Substitutions in a minibinder against a Glycomyces ASCH domain protein

The target is an ASCH domain-containing protein from Glycomyces.

Target sequence: MRAFTVRPPWPDLIARGGKTIENRVRRTNYTGPVAVHAGKTLAVAEWEWARKTFGPILIPRKDNLVLGAVVAVADLVDCHAAGWPSACNTAACKSWGEMGGDIWHWVLADVRPLAEPVPARGQLGLWTPDPDLTAAIEAALDCKE

Starting binder: QKILDVIKKVEFFELPDGTIYRVLLTIDGKLIVLVYDPKRKKKRWRPINESDLPPDVQREAYEKLILQ

This is the structural model for those sequences.
Amino acid sequence: MRAFTVRPPWPDLIARGGKTIENRVRRTNYTGPVAVHAGKTLAVAEWEWARKTFGPILIPRKDNLVLGAVVAVADLVDCHAAGWPSACNTAACKSWGEMGGDIWHWVLADVRPLAEPVPARGQLGLWTPDPDLTAAIEAALDCKE
Amino acid sequence: QKILDVIKKVEFFELPDGTIYRVLLTIDGKLIVLVYDPKRKKKRWRPINESDLPPDVQREAYEKLILQ
């Protein structure tokens, strides 16, 4: 299992909003399970725009945002270069894909939100959770109410 | 937790001068408009208001995204 860190509020769109394209400046050859980690840094202007655009049910108040925690697990299934206006013909890339000469689309599938966030420190790029964090993530996926 | 796909449909509208509009329809019927201007220094999608669309683009977007 790998992980990647995303600036709030964008993790909420990945976990619950159908945002299955992650826009990165680095390519990866990794395919397989990934944890979606919400970083500690909030971009207030992006939060304001996202909350206005997608509504308060999907984008919580600032004081209710999940920060510094894993919020979902998915499968990273593809990585391809962004093109003009999108090199990919999928609805996901057309909806969520950024463009630019150095942008890569990381394609997520089978997104499974965690019932409870798992606190963790973030790292740059595609990183590897330690065994304790991996076990906590797996336990949170199997959790029933 | 319930997974909700908030983007229902997307269309692209290219002008002769190379300007492109990306118009997204949300599941609750809202339009999101992004613009790519090839003349700008930064080459990225930029959000704009729906009212900033050229009238003919706005009409075509409505026909393709709303009336379809």

All structures and binding outcomes here are computed, and none has been checked by experiment.

Problem: With the starting binder as the baseline, what happens with glutamate in place of its Asp5, asparagine in place of Arg22 and Arg44, and valine in place of Tyr36?

Solution: Predicted affinity falls, and the binder sits differently. Arg22 hydrogen-bonded to the backbone of target Gly97, whereas asparagine bonds to target Ser95 and Trp96. Tyr36 lay against target Trp84 and Met99, whereas valine meets target Ser95. Shortening these strand residues may favor the shift. The baseline stays.

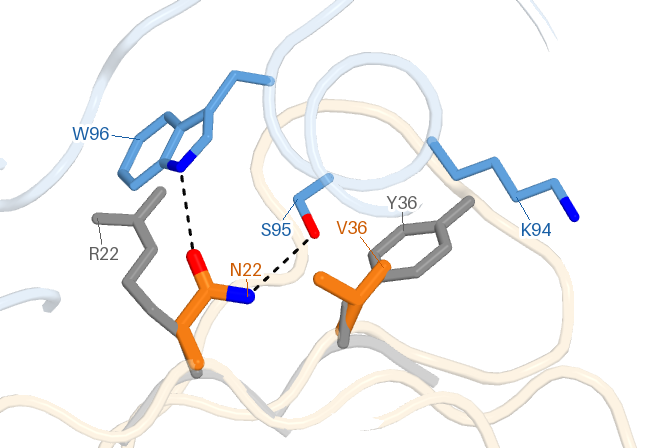
Asparagine in place of Arg22 and valine in place of Tyr36 near target Lys94, Ser95 and Trp96, with the old binder overlaid on the new pose, old side chains gray, new ones orange and target residues blue. Throughout, dashed lines are the polar contacts of just the one model drawn; some don't hold up in repeat predictions, and the text doesn't count them.

Problem: How does the binder fare with threonine in place of Lys2, valine in place of Lys30 and leucine in place of Lys43?

Solution: Predicted affinity falls sharply, and the variant cannot be placed reliably. Lys2 and Lys43 only grazed the target, but Lys30, on the third strand, hydrogen-bonded to the backbone of target Lys52. Valine's side chain cannot do that, which may matter.

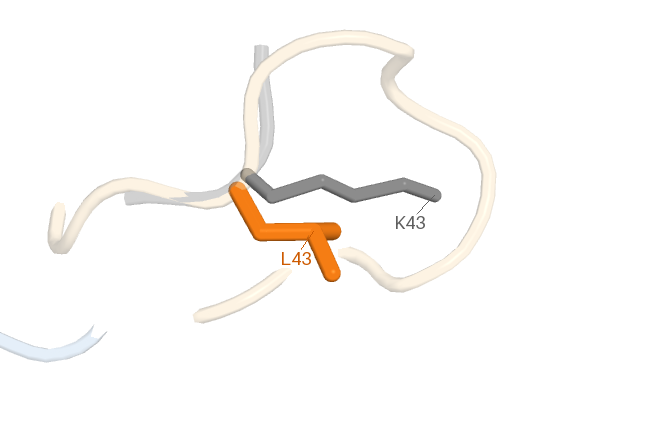
Leucine in place of Lys43, overlaid on the baseline pose, with no target residue near enough to draw.

Problem: What follows from leucine in place of Asp5 and lysine in place of Trp45?

Solution: There is a large fall in predicted affinity, with no dependable pose. Loop residue Trp45 rested against target Glu98 and Met99 and made a backbone hydrogen bond to that glutamate. A flexible, charged lysine probably replaces its broad ring poorly.

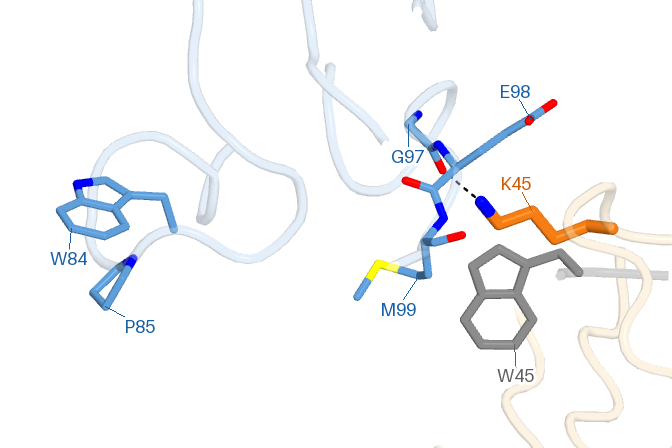
Lysine in place of Trp45, beside target Trp84, Glu98 and Met99.

Problem: What about phenylalanine in place of Gln1, histidine in place of Asp5, glutamate in place of Lys30 and glutamine in place of Arg44?

Solution: Predicted affinity again falls steeply, leaving the pose uncertain. Gln1 touched target Arg16, while Asp5 and Arg44 were marginal. Glutamate cannot donate Lys30's hydrogen bond to the target backbone, one possible cause among several.

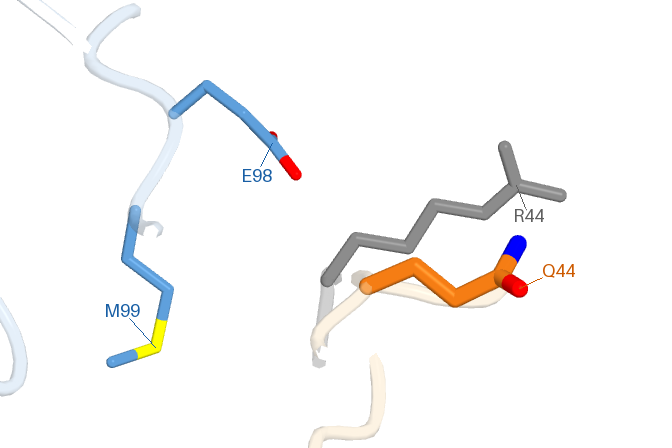
Glutamine in place of Arg44, overlaid on the baseline pose near target Glu98 and Met99.

Problem: What comes of histidine in place of Ile20, tyrosine in place of Lys30 and proline in place of Trp45?

Solution: Predicted affinity falls a long way, and no trustworthy complex emerges. Ile20, on the second strand, gave target Trp84 a nonpolar partner, and histidine is more polar. Proline lacks both tryptophan's aromatic surface and a backbone NH. Either change, or losing Lys30, could be responsible.

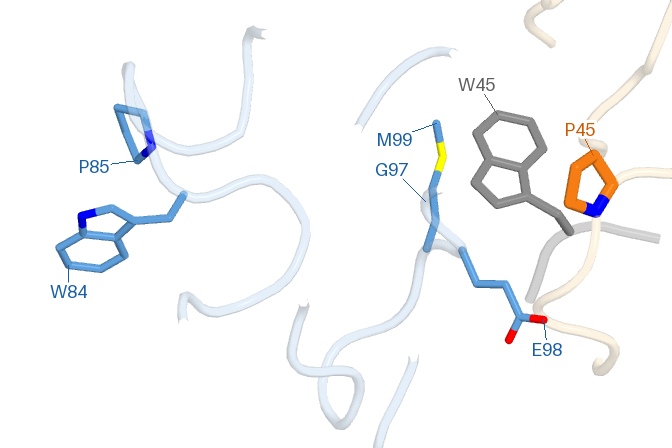
Proline in place of Trp45, beside target Trp84, Glu98 and Met99.

Problem: What does glutamate in place of Asp5 do alone?

Solution: Predicted affinity rises, and this variant becomes the baseline. Both acids merely brush target Gly17 and Gly18, while binder Ile3 takes over from Gln1 against target Arg16. These contacts do not clearly explain the gain. The first variant's fall probably came from its other substitutions.

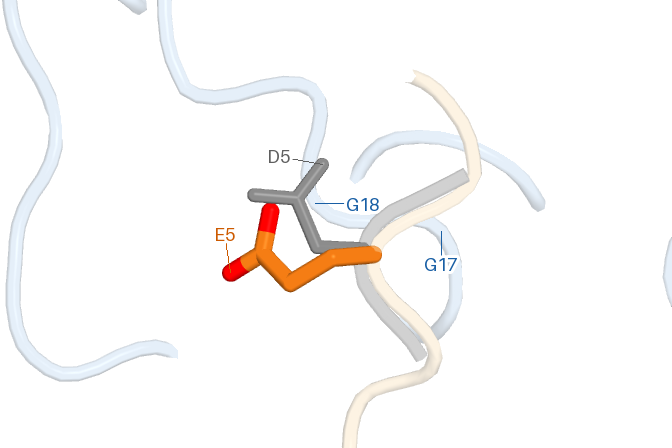
Glutamate in place of Asp5, near target Gly17 and Gly18.

Problem: How does this baseline respond to tryptophan in place of Leu4, glutamine in place of Lys30 and tyrosine in place of Trp45?

Solution: Predicted affinity falls heavily, with no settled pose. Leu4, in the N-terminal loop, shared a backbone hydrogen bond with target Arg16, which a bulky ring might disturb. Lys30's bond and Trp45's contacts with target Trp84, Glu98 and Met99 are also at stake, so the cause is unresolved.

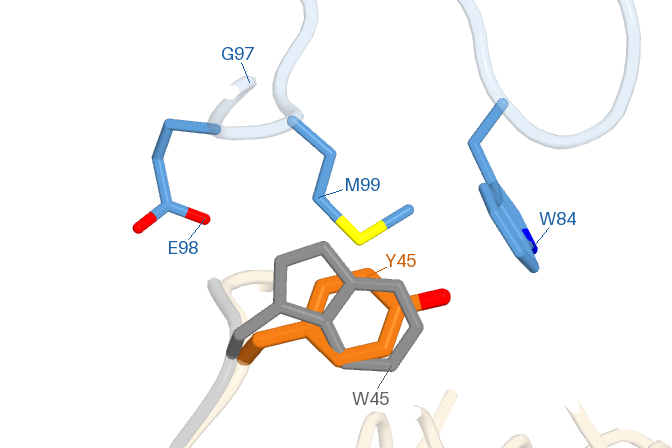
Tyrosine in place of Trp45, overlaid on the baseline pose near target Trp84, Glu98 and Met99.

Problem: What is the effect of tryptophan in place of Ile3 and glutamate in place of Val10?

Solution: The fall in predicted affinity is large, and the binder's position becomes doubtful. Ile3 nestled against target Arg16 and Pro113, and Val10, on the first strand, against target Lys94. Extra bulk at the former or charge at the latter may spoil the fit.

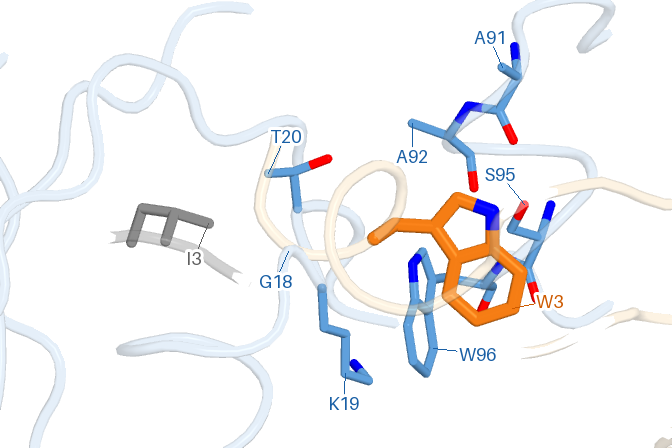
Tryptophan in place of Ile3, overlaid on the baseline pose near target Gly18, Lys19, Ser95 and Trp96.

Problem: What happens with valine in place of Thr26, histidine in place of Ile27, threonine in place of Asp28 and lysine in place of Arg44?

Solution: Predicted affinity rises, and all these substitutions carry forward. The second strand's end and the following loop previously made little contact. Now Val26 lies against target Thr53 and Phe54, and His27 and Thr28 also meet that phenylalanine. Covering its ring with less polar groups plausibly outweighs the losses: Lys44 gives up arginine's contacts with target Glu98 and Ile103, and binder Val6 leaves target Leu58.

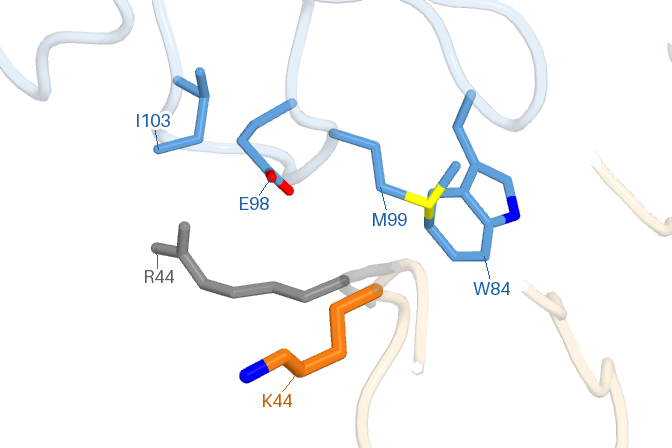
Lysine in place of Arg44, near target Trp84, Glu98, Met99 and Ile103.

Problem: What does glutamate in place of Phe12 do?

Solution: Predicted affinity falls sharply. This first-strand position still touches target Lys94, but binder Arg22 loses a hydrogen bond to the backbone of target Cys93 and leans on that lysine instead. Although opposite charges look attractive, the lysine's hydrocarbon stem seems to prefer a nonpolar neighbor.

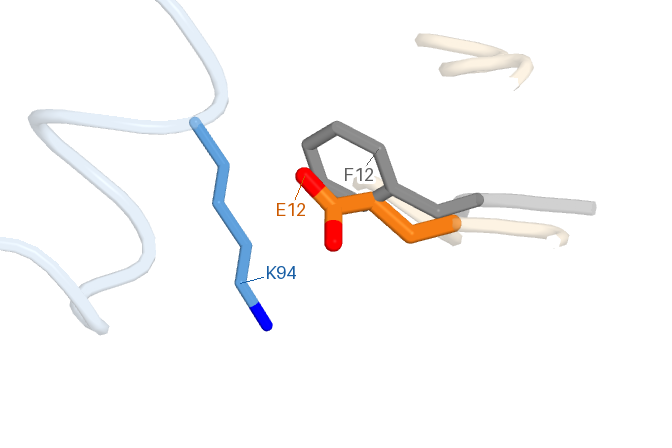
Glutamate in place of Phe12, beside target Lys94.

Problem: How about valine in place of Glu5 and leucine in place of Val6?

Solution: Predicted affinity falls markedly. Val5 makes no lasting contact. Leu6 keeps valine's backbone bond to target Gly17 and its contacts with target Phe54 and Trp96, and also reaches target Leu13 and Leu58. The larger residue may crowd this pocket, though losing Glu5 could also hurt.

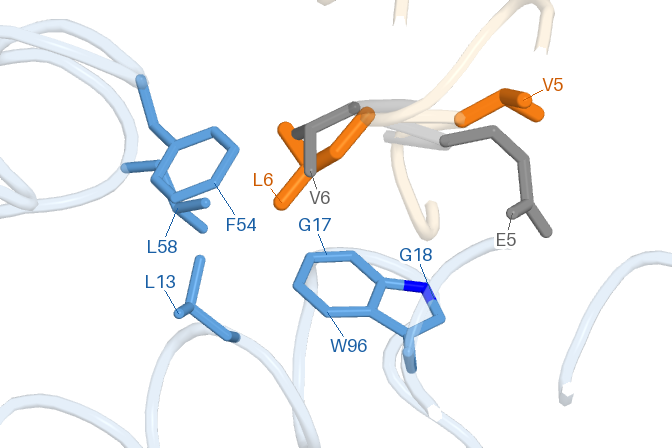
Valine in place of Glu5 and leucine in place of Val6, among target Leu13, Gly17, Phe54, Leu58 and Trp96.

Problem: What results from alanine in place of Val6, valine in place of Ile7 and arginine in place of Val35?

Solution: Predicted affinity rises, making this the baseline. Ala6 preserves valine's contacts, Val7 still meets target Ser95 and Trp96, and position 35 stays off the interface. Binder Leu4 gains target Ile57 and Leu58, while His27 moves from target Phe54 to Leu58. Smaller side chains may let the N-terminal loop settle better, although no substitution is isolated.

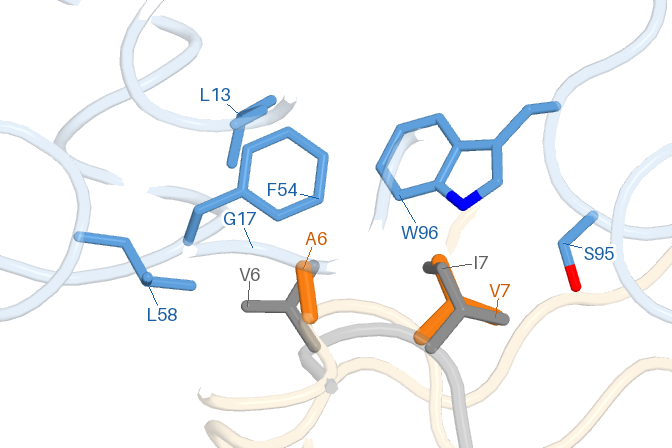
Alanine in place of Val6 and valine in place of Ile7, near target Gly17, Phe54, Ser95 and Trp96.

Problem: What happens with glycine in place of Ala6, histidine in place of Leu24, phenylalanine in place of Tyr36 and glutamine in place of Lys43?

Solution: A steep fall in predicted affinity leaves no reliable pose. Glycine removes the methyl group beside target Phe54 and Trp96 and may loosen the loop. Leu24's contact with target Ser95 and Tyr36's with target Trp84 could suffer too.

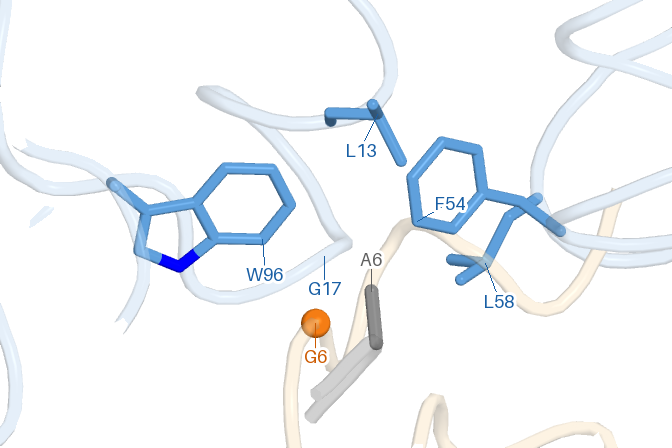
Glycine in place of Ala6, overlaid on the baseline pose near target Gly17, Phe54 and Trp96.

Problem: How does the binder fare with lysine in place of Leu4, serine in place of Thr28 and arginine in place of Lys43?

Solution: Predicted affinity falls greatly, and the docking is uncertain. Leu4 lay against target Ile57 and Leu58, a greasy patch likely to disfavor charge. Thr28 hydrogen-bonded to the backbone of target Thr53 and touched target Phe54; serine keeps its hydroxyl but lacks its methyl.

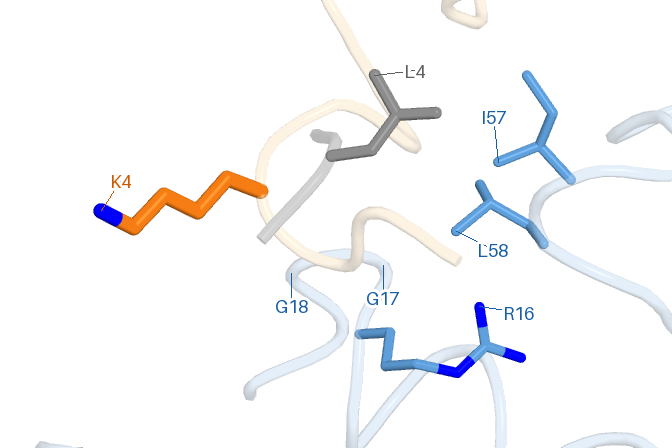
Lysine in place of Leu4, overlaid on the baseline pose near target Arg16, Ile57 and Leu58.

Problem: What follows from methionine in place of Val10, serine in place of Val26 and tyrosine in place of Lys44?

Solution: Predicted affinity falls far below the baseline, without a credible pose. Lys44 was peripheral, but both valines sit in strands, which their branched shape suits. Serine may cover target Thr53 and Phe54 poorly, and methionine may be too long beside target Lys94.

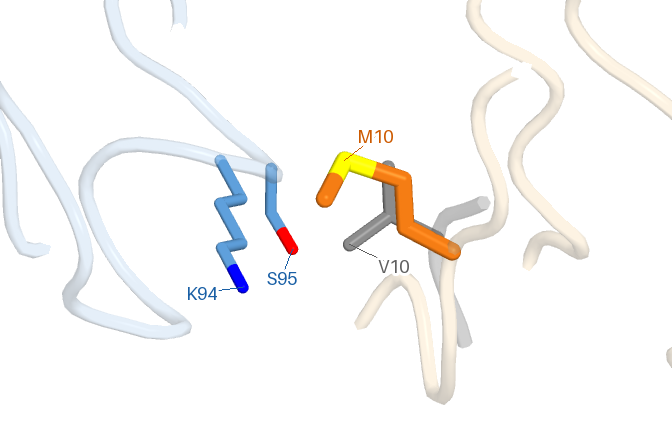
Methionine in place of Val10, overlaid on the baseline pose near target Lys94 and Ser95.

Problem: What about leucine in place of Ile3, tyrosine in place of Phe12, alanine in place of Leu24 and proline in place of Lys30?

Solution: Predicted affinity falls severely, and the arrangement is unresolved. The original residues touched, in order, target Arg16, Lys94, Ser95, and Lys52 with Thr53. The first two changes are conservative, but alanine removes nonpolar surface and proline may disrupt the third strand.

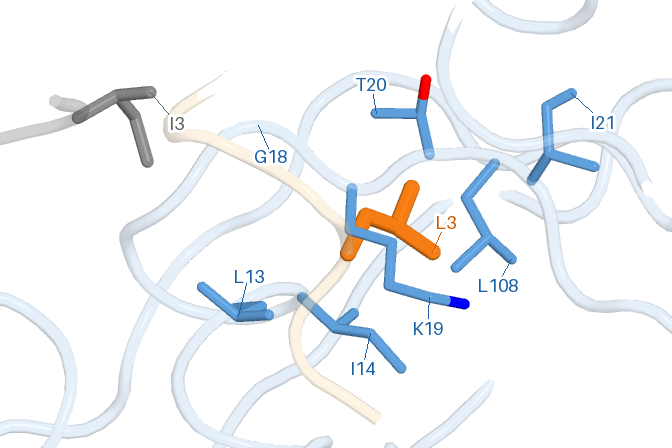
Leucine in place of Ile3, overlaid on the baseline pose near target Leu13, Gly18, Lys19 and Thr20.

Problem: What comes of leucine in place of Phe12 and phenylalanine in place of Trp45?

Solution: Predicted affinity rises, and both substitutions join the baseline. Leu12 keeps target Lys94 and adds target Trp84. Phe45 stays against target Met99 and restores the backbone bond to target Glu98, absent in the preceding baseline. Binder Val10, Arg22 and Pro47 gain target Ala91, Ser95 and Trp49, respectively, while Thr28 loses its contacts and Leu4 leaves target Ile57. Smaller hydrophobic residues may seat the sheet better.

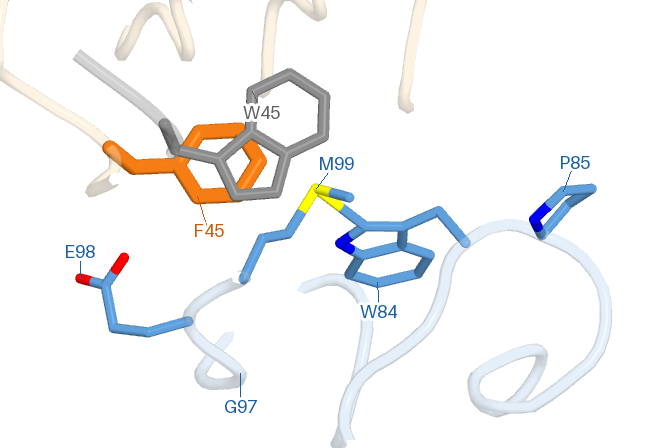
Phenylalanine in place of Trp45, beside target Trp84, Glu98 and Met99.

Problem: What happens with isoleucine in place of Leu4 and lysine in place of Leu12?

Solution: Predicted affinity falls, so the baseline stands. Ile4 retains leucine's contacts, but Lys12 loses target Trp84 and only skims target Lys94, whose charge may repel it. Binder Arg22 shifts toward that target lysine, and both it and Leu24 lose target Ser95. Position 12 is the likelier cause.

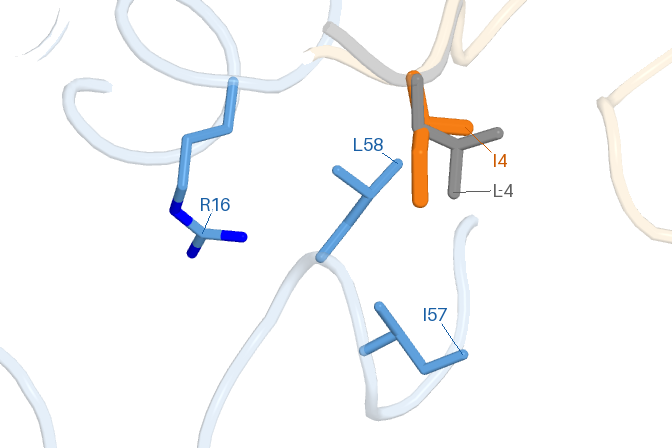
Isoleucine in place of Leu4, near target Arg16, Ile57 and Leu58.

The best design overall is the baseline carrying Leu12 and Phe45. Its interface is modelled with confidence, and its predicted affinity is far above the starting binder's.

Final binder: QKILEAVKKVELFELPDGTIYRVLLVHTGKLIVLRYDPKRKKKKFRPINESDLPPDVQREAYEKLILQ

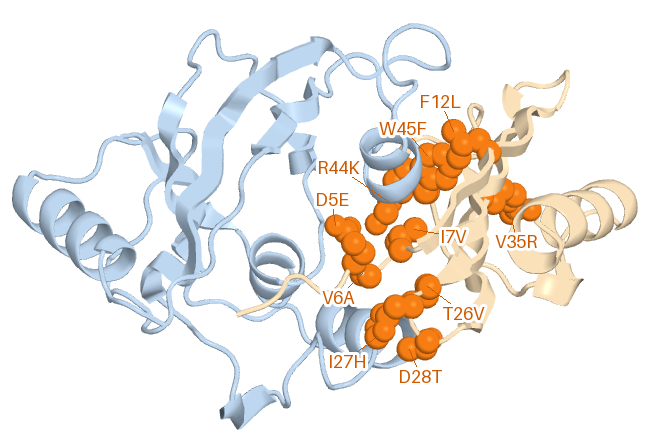
The final complex, with the target pale blue, the binder pale orange and side chains that differ from the start as orange spheres.

The predictions favor an N-terminal loop whose backbone bonds to target Arg16 and Gly17, with aliphatic binder residues at 3 and 4, and small ones, Ala6 and Val7, against target Trp96. On the binder's strands they favor nonpolar Val10 and Leu12 beside target Lys94, Leu24 at target Ser95, and Val26 over target Thr53 and Phe54. Binder Arg22, His27 and Lys30 supply hydrogen bonds to the target backbone, while Ile20, Tyr36 and aromatic Phe45 cover target Met99. Glutamate is preferred to aspartate at binder position 5.

The clearest thing to avoid is charge at binder position 12. Variants that replace Lys30, enlarge or remove the side chain at 6, or put lysine, proline or tyrosine at 45 also have much lower predicted affinity, though each carries other substitutions that may share the blame.